# Editing a minibinder against a Sneathiella nuclease

The target is a nuclease from Sneathiella, possibly a single domain of it.

Target sequence: MISPMFGRYLLISLIFLLSLSESPTARAGDAAMIELEILGDPGVGFAGDCRLTTGKLPEKRYRINGTAPAKYWLPGDAARCSFAKNAGSMGRLVARLTRRGVIEVEQTSPPPFRWLTLSSTGPWGDAQGLASAARPLWQ

Starting binder: MVEKYERKLRRKYEKLARELRKHAKTPEAREKYREKHVDLKFEFADIVNKVKDPEDKEKLVELADEYVVAFDELYEEVARKNQ

Predicted complex (target, then binder):
């Protein structure tokens, strides 16, 4: 049922609200970001970096250190990341790359692995992930 | 706290937007600003990812995203006006 909230005053307010709602959908650009989520056992420490590609520009390295849980905004069209758990860690680390609300890859590094590597789909191929004891040599 | 970072994002955007309007009238000059736009995104990432509070970080991410979109729109406007 159309409520009193649709009256003349509410029409003005509704038009204002609709204008706000429509603005995000009318604006297209390269604002899509890569979201990196670090999960796993709370408090697990890690260090690493992501290598980010943007068009034809040289790949750029973006260093990331922290403790789970954490969330990072990564600029670029595609990302390839490697993380190591802090020395002596017996925790589980999980990393997830999401673009435009779609999870492209999620990888777990359980004990006794030290490393977690993951990449979105990019110039190197399809999204993938790996847990390993030694630093991965794949690229 | 968050206001300091908001000002940094705004100042970086406004500076680059002014330069684009003034200097990017030809395709050749404008091409430089595609690269500068990428640099701006990395500067924004450096600012945003320093923030630990989840609510503040989300607010800054949204603001940075708005500036990235605004720059794209401005770039296309400048290109269209100088065909």
């Amino acid at each position: 049922m159309i409520s009193p909230m649709f009256g003349r005053y509410l029409l003005i307010s509704l038009i204002f609200l609709l204008s706000l709602s429509e603005s995000p959908t009318a604006r297209a650009g390269d604002a899509a970001m890569i979201e990196l989520e670090i999960l796993g056992d709370p408090g697990v420490g890690f260090a690493g970096d992501c290598r980010l590609t943007t068009g034809k520009l040289p790949e750029k390295r973006y260093r990331i250190n922290g403790t789970a849980p954490a969330k990072y905004w990564l600029p670029g069209d595609a990302a390839r990341c490697s993380f190591a758990k802090n020395a002596g860690s017996m925790g589980r680390l999980v990393a997830r790359l999401t673009r435009r609300g779609v999870i492209e890859v999620e990888q777990t590094s359980p004990p006794p692995f030290r490393w977690l590597t993951l990449s979105s789909t990019g110039p190197w191929g399809d999204a993938q992930g790996l847990a390993s004891a030694a630093r991965p040599l794949w690229q | 706290m968050v206001e300091k970072y908001e000002r940094k994002l705004r100042r970086k955007y406004e500076k680059l937007a002014r330069e684009l309007r003034k200097h990017a009238k030809t395709p050749e000059a404008r091409e430089k600003y595609r690269e500068k736009h990428v640099d701006l995104k990395f500067e924004f990432a450096d600012i945003v990812n320093k923030v630990k509070d989840p609510e503040d970080k989300e607010k800054l991410v949204e603001l940075a995203d708005e500036y990235v979109v605004a720059f794209d729109e401005l770039y296309e406007e400048v290109a269209r006006k100088n065909q």

Every structure and outcome here was predicted by computer, and none was confirmed by experiment.

## Step 1: V38T and F42Y

As a variant of the template (the best design so far), V38T with F42Y was a weaker predicted binder. In the binder's second helix, V38 had rested against target T54 and L57, but threonine reached only L57. Tyrosine kept F42's contacts with target L52, K60, Y62 and P75, and binder D46 gained a hydrogen bond to Y62. Both edits put a hydroxyl into largely nonpolar packing, so either could have been costly.

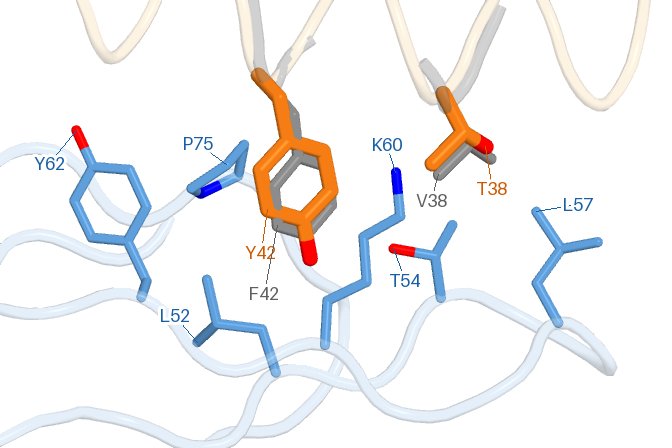
V38T and F42Y near target L52, T54, L57, K60, Y62 and P75, with old side chains gray, new ones orange and target residues blue. Each close-up shows one of several predicted models, with close polar atoms joined by dashes; the description keeps to bonds found in a majority of the models.

## Step 2: F44L and K57P

Basically, F44L with K57P pushed predicted binding downward. Binder F44 had leaned on target W73, while K57, in the third helix, had hydrogen-bonded to the backbone of target K71. Neither replacement held a contact, and binder A45 lost its packing against target Y62. Leucine offers less surface than phenylalanine, and proline cannot donate a hydrogen bond, so both were plausible causes.

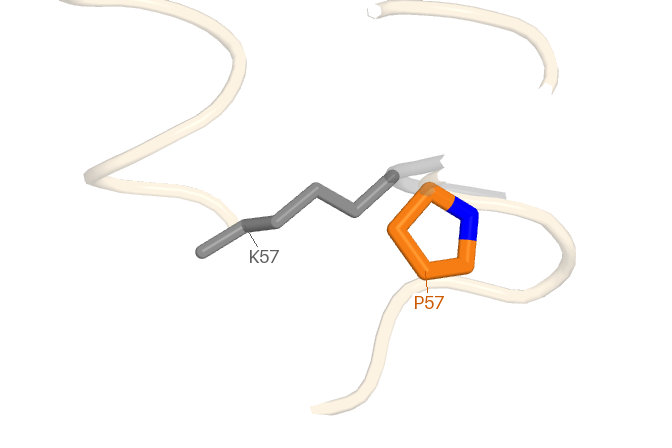
K57P, with the old binder laid onto the new pose and no target residue near enough to draw.

## Step 3: V38P and V68A

The predicted binding verdict on V38P with V68A was much worse. Binder V38 had touched target T54 and L57, whereas V68, in the third helix, had no consistent partner. The variant could not be placed reliably on the target. Proline breaks a helix's backbone hydrogen bonding and was the likelier culprit, though the edits were not separated.

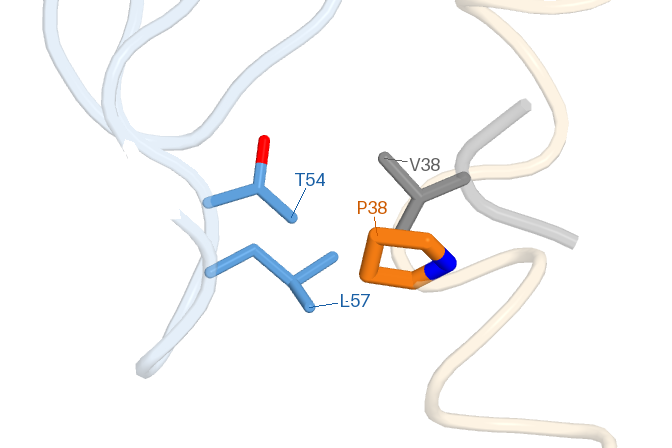
V38P beside target T54 and L57, with the variant laid onto the earlier design's pose.

## Step 4: R34K

The R34K variant was predicted to bind about as well as the template. Arginine at this second-helix position had no lasting target contact, and lysine only grazed target L57. Keeping the positive charge at the edge of the interface apparently changed little.

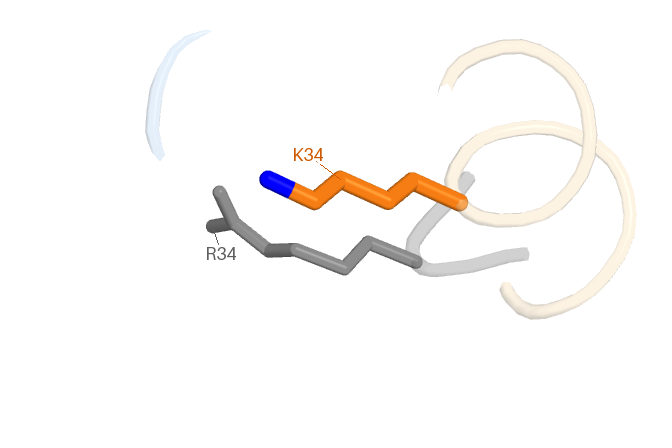
R34K, with no target residue close enough to be shown.

## Step 5: V61I

V61I pushed predicted binding upward, and the variant became the template. In the binder's third helix, valine had touched target M33 and W73, while isoleucine settled against W73 alone. Its extra carbon may have fitted the broad tryptophan ring more snugly, although the contacts alone did not explain the gain.

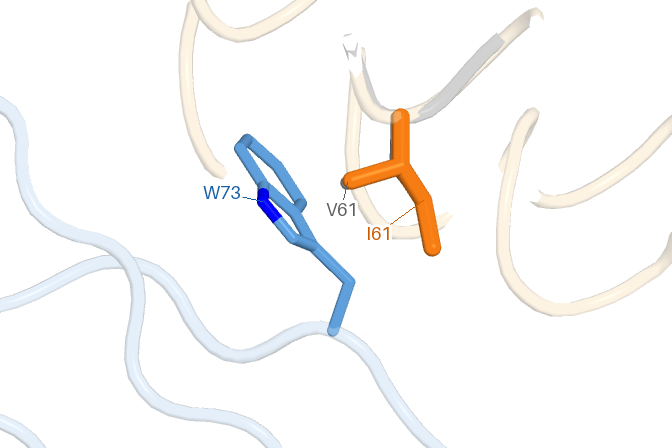
V61I beside target W73, with the old binder laid onto the new pose.

## Step 6: R34K

For R34K in the new template, the predicted verdict was steady. Arginine and lysine both just brushed target L57. The binder shifted on the target and its D65 left target M33, at no evident cost. The edit was not kept.

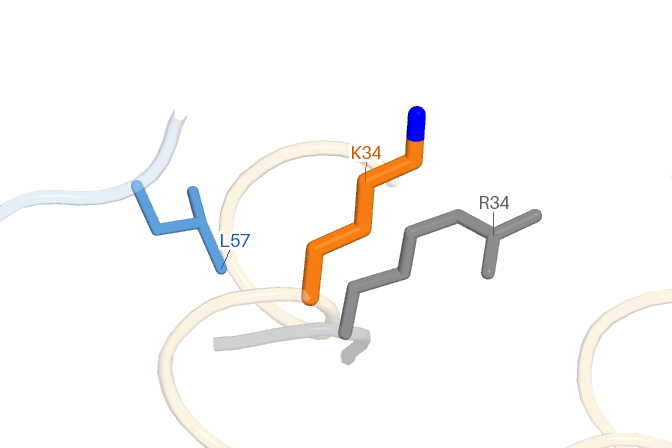
R34K next to target L57.

## Step 7: E62P and A64S

With E62P and A64S, the binder was predicted to be far weaker than the template. Binder position 62 made no regular contact before or after, but A64 had sat against target W73, and serine merely skimmed target M33. As the binder moved, its F44 and A45 also lost W73, and A45 lost its backbone hydrogen bond to target Y62. Proline may have distorted the third helix, or serine may have been too polar for the W73 surface.

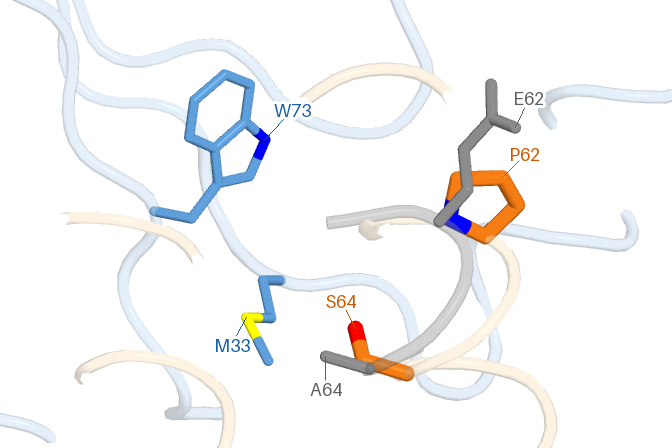
E62P and A64S with target M33 and W73.

## Step 8: D46E and E66S

Together, D46E and E66S moved predicted binding essentially nowhere. In the second helix, D46 had only grazed target Y62, and the longer glutamate lay against it. Position 66, in the third helix, stayed without a stable partner. In the shifted complex, binder R34 and E35 gained packing against target L57, while F44 lost target W73 and D65 lost target M33. Gains and losses may have cancelled, and the template stayed.

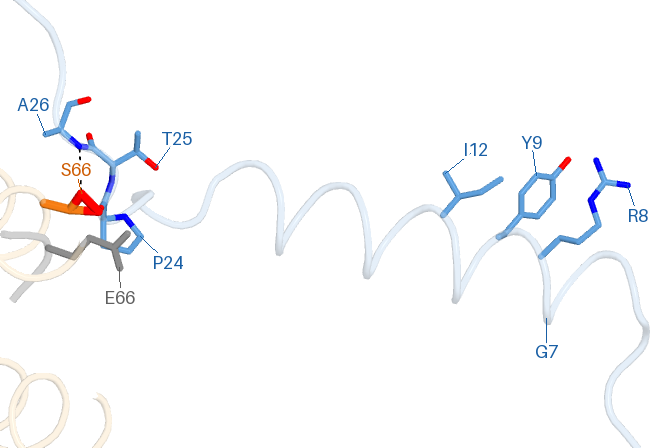
E66S with target G7, R8, Y9, I12, P24, T25 and A26.

## Step 9: E66G and D72T

The verdict on E66G with D72T was no real change in predicted binding. Neither third-helix residue had held a target contact. Glycine added none, while threonine reached target A31. The binder shifted, bringing its E35 onto target L57 and moving its D65 from target M33 toward the like-charged target E35. That repulsion, or glycine's poor helix propensity, may have offset the new packing. Neither edit was kept.

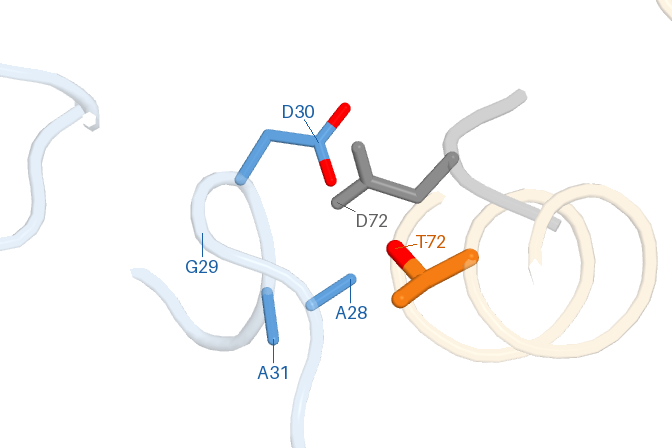
D72T near target A28, G29, D30 and A31.

## Step 10: A45I

The A45I variant was a far weaker predicted binder than the template. Binder A45, in the second helix, had nestled among target Y62, W73 and P75, with a backbone hydrogen bond to Y62. With isoleucine, no trustworthy bound arrangement emerged. Alanine's lone methyl group probably let the helix approach closely, leaving no room for a branched side chain.

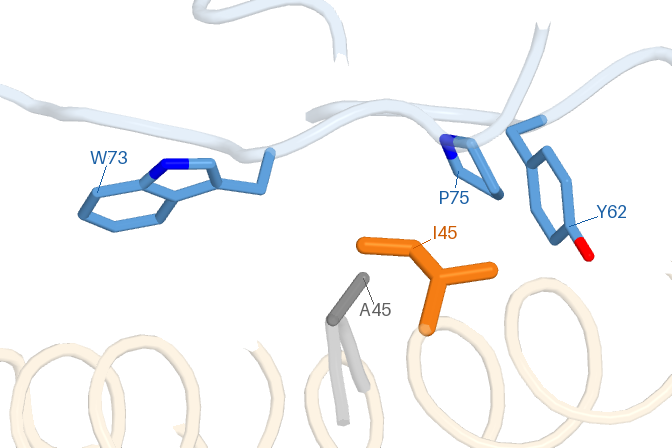
A45I among target Y62, W73 and P75.

## Step 11: R34W

R34W drove predicted binding down. Binder R34 had only brushed target L57, whereas tryptophan lay against both T54 and L57. However, the binder moved, and its K41 lost target P75 while its F44 lost target W73. The bulky ring seemed to win contact at the edge by disturbing the center, a reminder that added contact need not be a net gain.

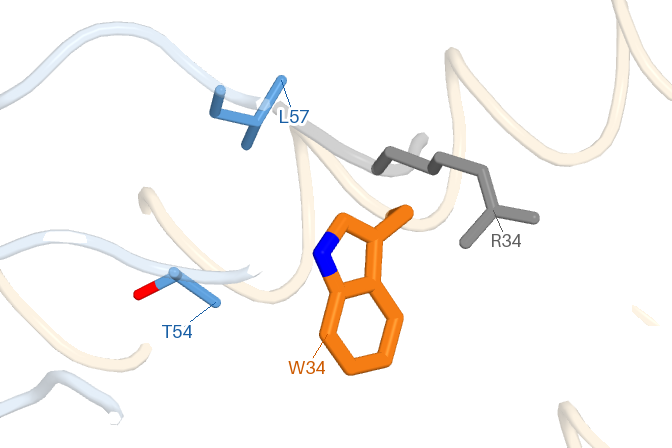
R34W beside target T54 and L57.

## Step 12: R34K and D72N

The predicted verdict on R34K with D72N was improved binding, and both edits entered the template. The binder shifted, but position 34 still only grazed target L57 and position 72 still lacked a firm contact, so the contacts gave no explanation. R34K alone had been neutral in step 6, which pointed to D72N or to the combination. Removing a negative charge near target D30 may have helped, though D72T, paired with E66G, had brought no gain.

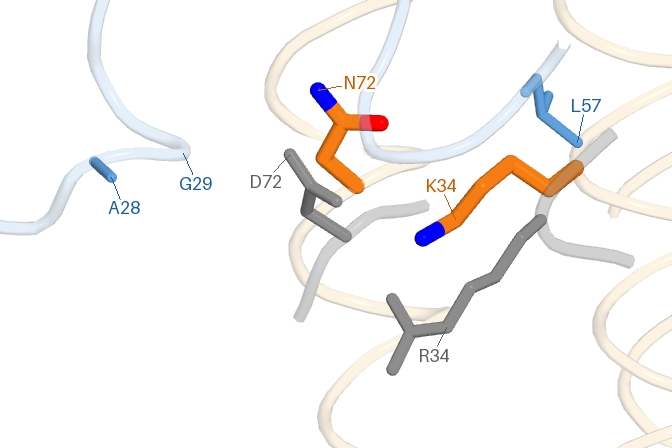
R34K and D72N with target A28, G29 and L57.

## Step 13: D39R and L63I

Relative to the template, D39R with L63I was predicted to bind far more weakly. Binder D39, in the second helix, had formed a salt bridge with target K60, and arginine lost it. Position 63, in the third helix, had no dependable contact either way. The binder shifted and its A45 stopped packing against target Y62, while its A17, V38 and I61 picked up target F16, L57 and K71, respectively. Turning attraction to K60 into repulsion was the likeliest cause, but L63I was not tested separately.

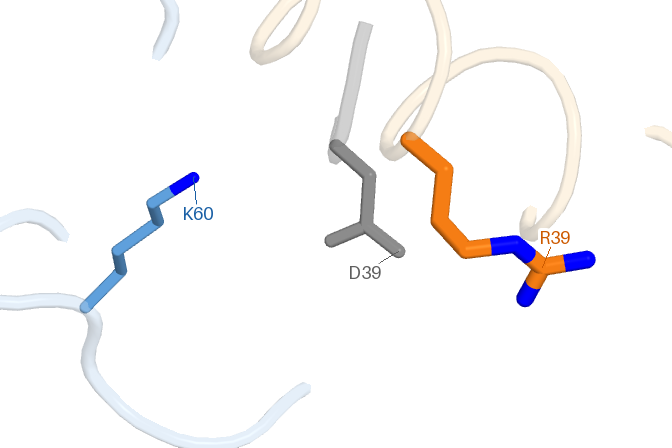
D39R near target K60.

## Step 14: E58F

E58F sent predicted binding downward. Binder E58, in the third helix, had formed a salt bridge with target K71 while also lying near the negatively charged target E35. Phenylalanine found no lasting partner, and binder V68 slipped off target W73 as the complex rearranged. The salt bridge was apparently worth more than relief from the nearby repulsion.

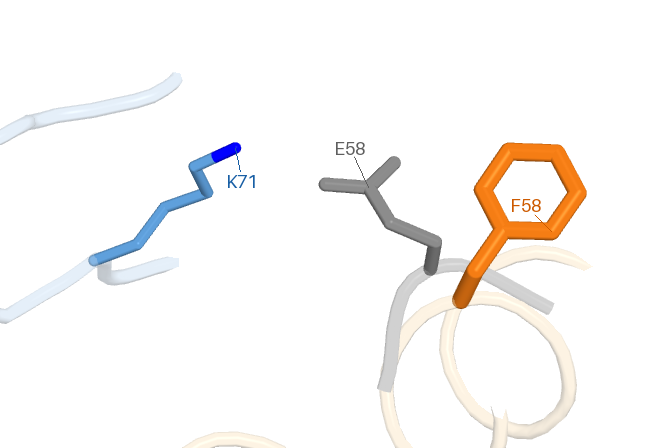
E58F near target K71.

## Step 15: D46T and E58H

The verdict for D46T with E58H was worsened predicted binding. Threonine, like binder D46 before it, just skimmed target Y62. The binder shifted, and histidine, usually uncharged, did not replace E58's salt bridge to target K71. That echoed step 14, although D46T could have shared the blame.

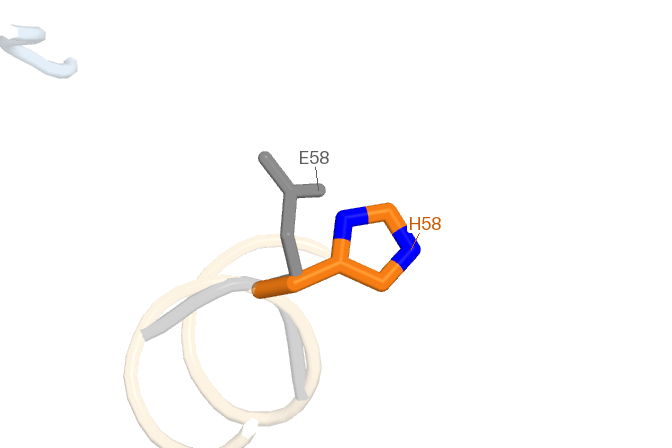
E58H, with the old binder laid onto the new pose and no target residue within drawing range.

## Step 16: D46V

The D46V variant was a much weaker predicted binder than the template. Valine pressed on target Y62 where aspartate had only grazed it. In the shifted complex, binder F42 lost target L52 and P75, and A45 lost its packing against Y62. New contacts from binder V38, F42 and N49 to target L57, R61 and Y62, respectively, did not compensate. Glutamate had been tolerated here, while both valine and threonine appeared in weaker variants, suggesting a need for negative charge or for no branching next to the backbone.

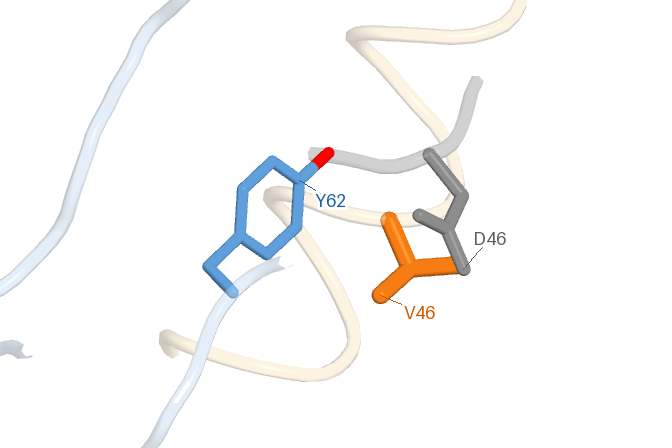
D46V beside target Y62.

## Step 17: E31K

E31K raised predicted binding and was carried into the template. Neither side chain at this second-helix position made a persistent target contact, although the binder shifted. The charge reversal might have altered longer-range electrostatics or interactions within the binder, but the contacts did not reveal the reason.

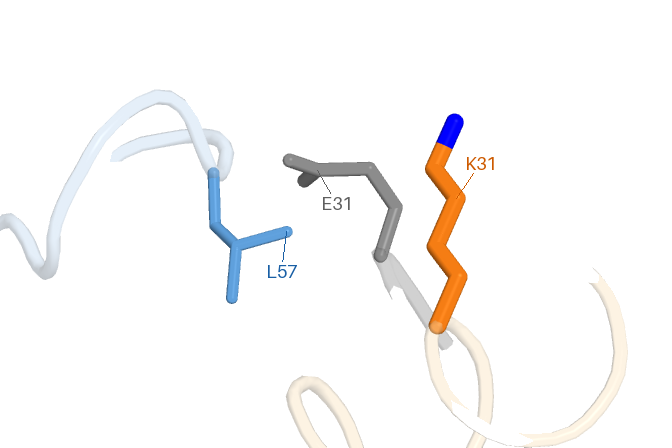
E31K with target L57.

## Step 18: N49H and N72D

For N49H with N72D, the predicted verdict was sharply worse. In the second helix, N49 had hydrogen-bonded to target Y62 and the backbone of W73 while resting on Y72. Histidine kept all this and added packing against Y62 and W73. N72D undid part of step 12 and lost a faint touch with target A31. As the binder moved, its K41 gained target P75 and its D46 hydrogen-bonded to Y62, while its D65 moved away from target E35 and lost a hydrogen bond to W73. Crowding by histidine or the restored negative charge could have been responsible.

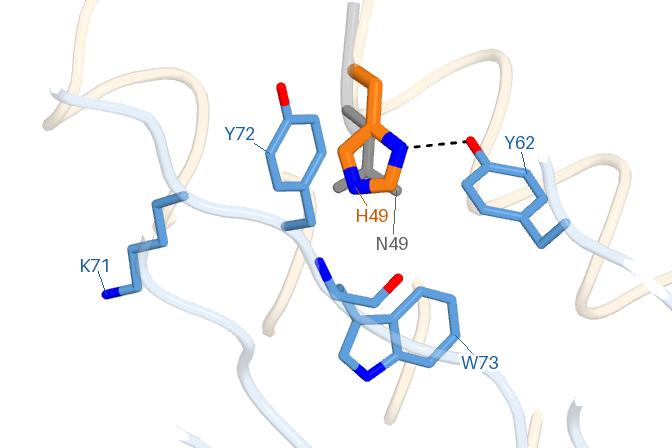
N49H among target Y62, K71, Y72 and W73.

## The best design

The template from step 17, carrying E31K, R34K, V61I and D72N, was the best overall. It was predicted to bind far better than the starting design, with a confidently modelled interface.

Final binder: MVEKYERKLRRKYEKLARELRKHAKTPEARKKYKEKHVDLKFEFADIVNKVKDPEDKEKLIELADEYVVAFNELYEEVARKNQ

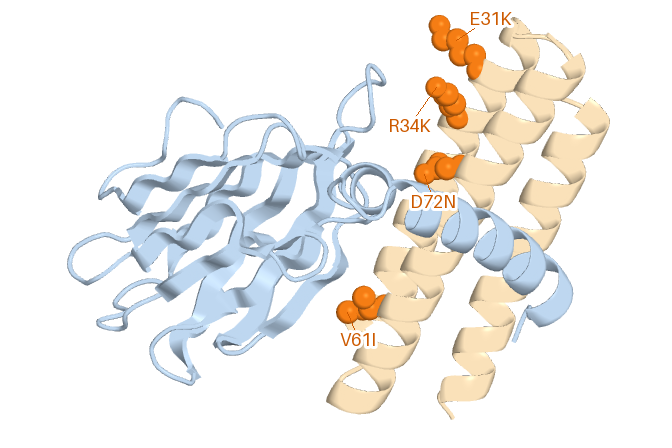
The whole final complex, with the target pale blue, the binder pale orange and side chains that differ from the start as orange spheres.

## What this target wants from a binder

The predictions favored nonpolar cover for target W73, supplied by binder F44, A45, I61, A64 and V68, along with the side chain of K41. Isoleucine was preferred to valine at 61, and position 45 appeared to need a small residue. Alongside, binder F42 lay against target L52, K60, Y62 and P75, while binder V38 and E35 met target T54 and L57, respectively.

Around this core, the predictions favored acidic residues at binder 39 and 58 to pair with target K60 and K71, and an acidic, unbranched residue at 46. Hydrogen bonds ran from binder N49 and the A45 backbone to target Y62, from N49 and D65 to target W73, and from K57 to the backbone of target K71. At the margins, the predictions favored lysine at binder 31 and the pairing of K34 with N72, for reasons the contacts left open.

The predictions argued against bulk at binder 45, tryptophan at 34, valine at 46 and loss of either salt bridge. Prolines in the contacting helices and hydroxyls at 38, 42 or 64 also looked unfavorable, though these were only tried in paired edits. Extra contacts were a poor bargain whenever they came with lost packing around target Y62, W73 and P75.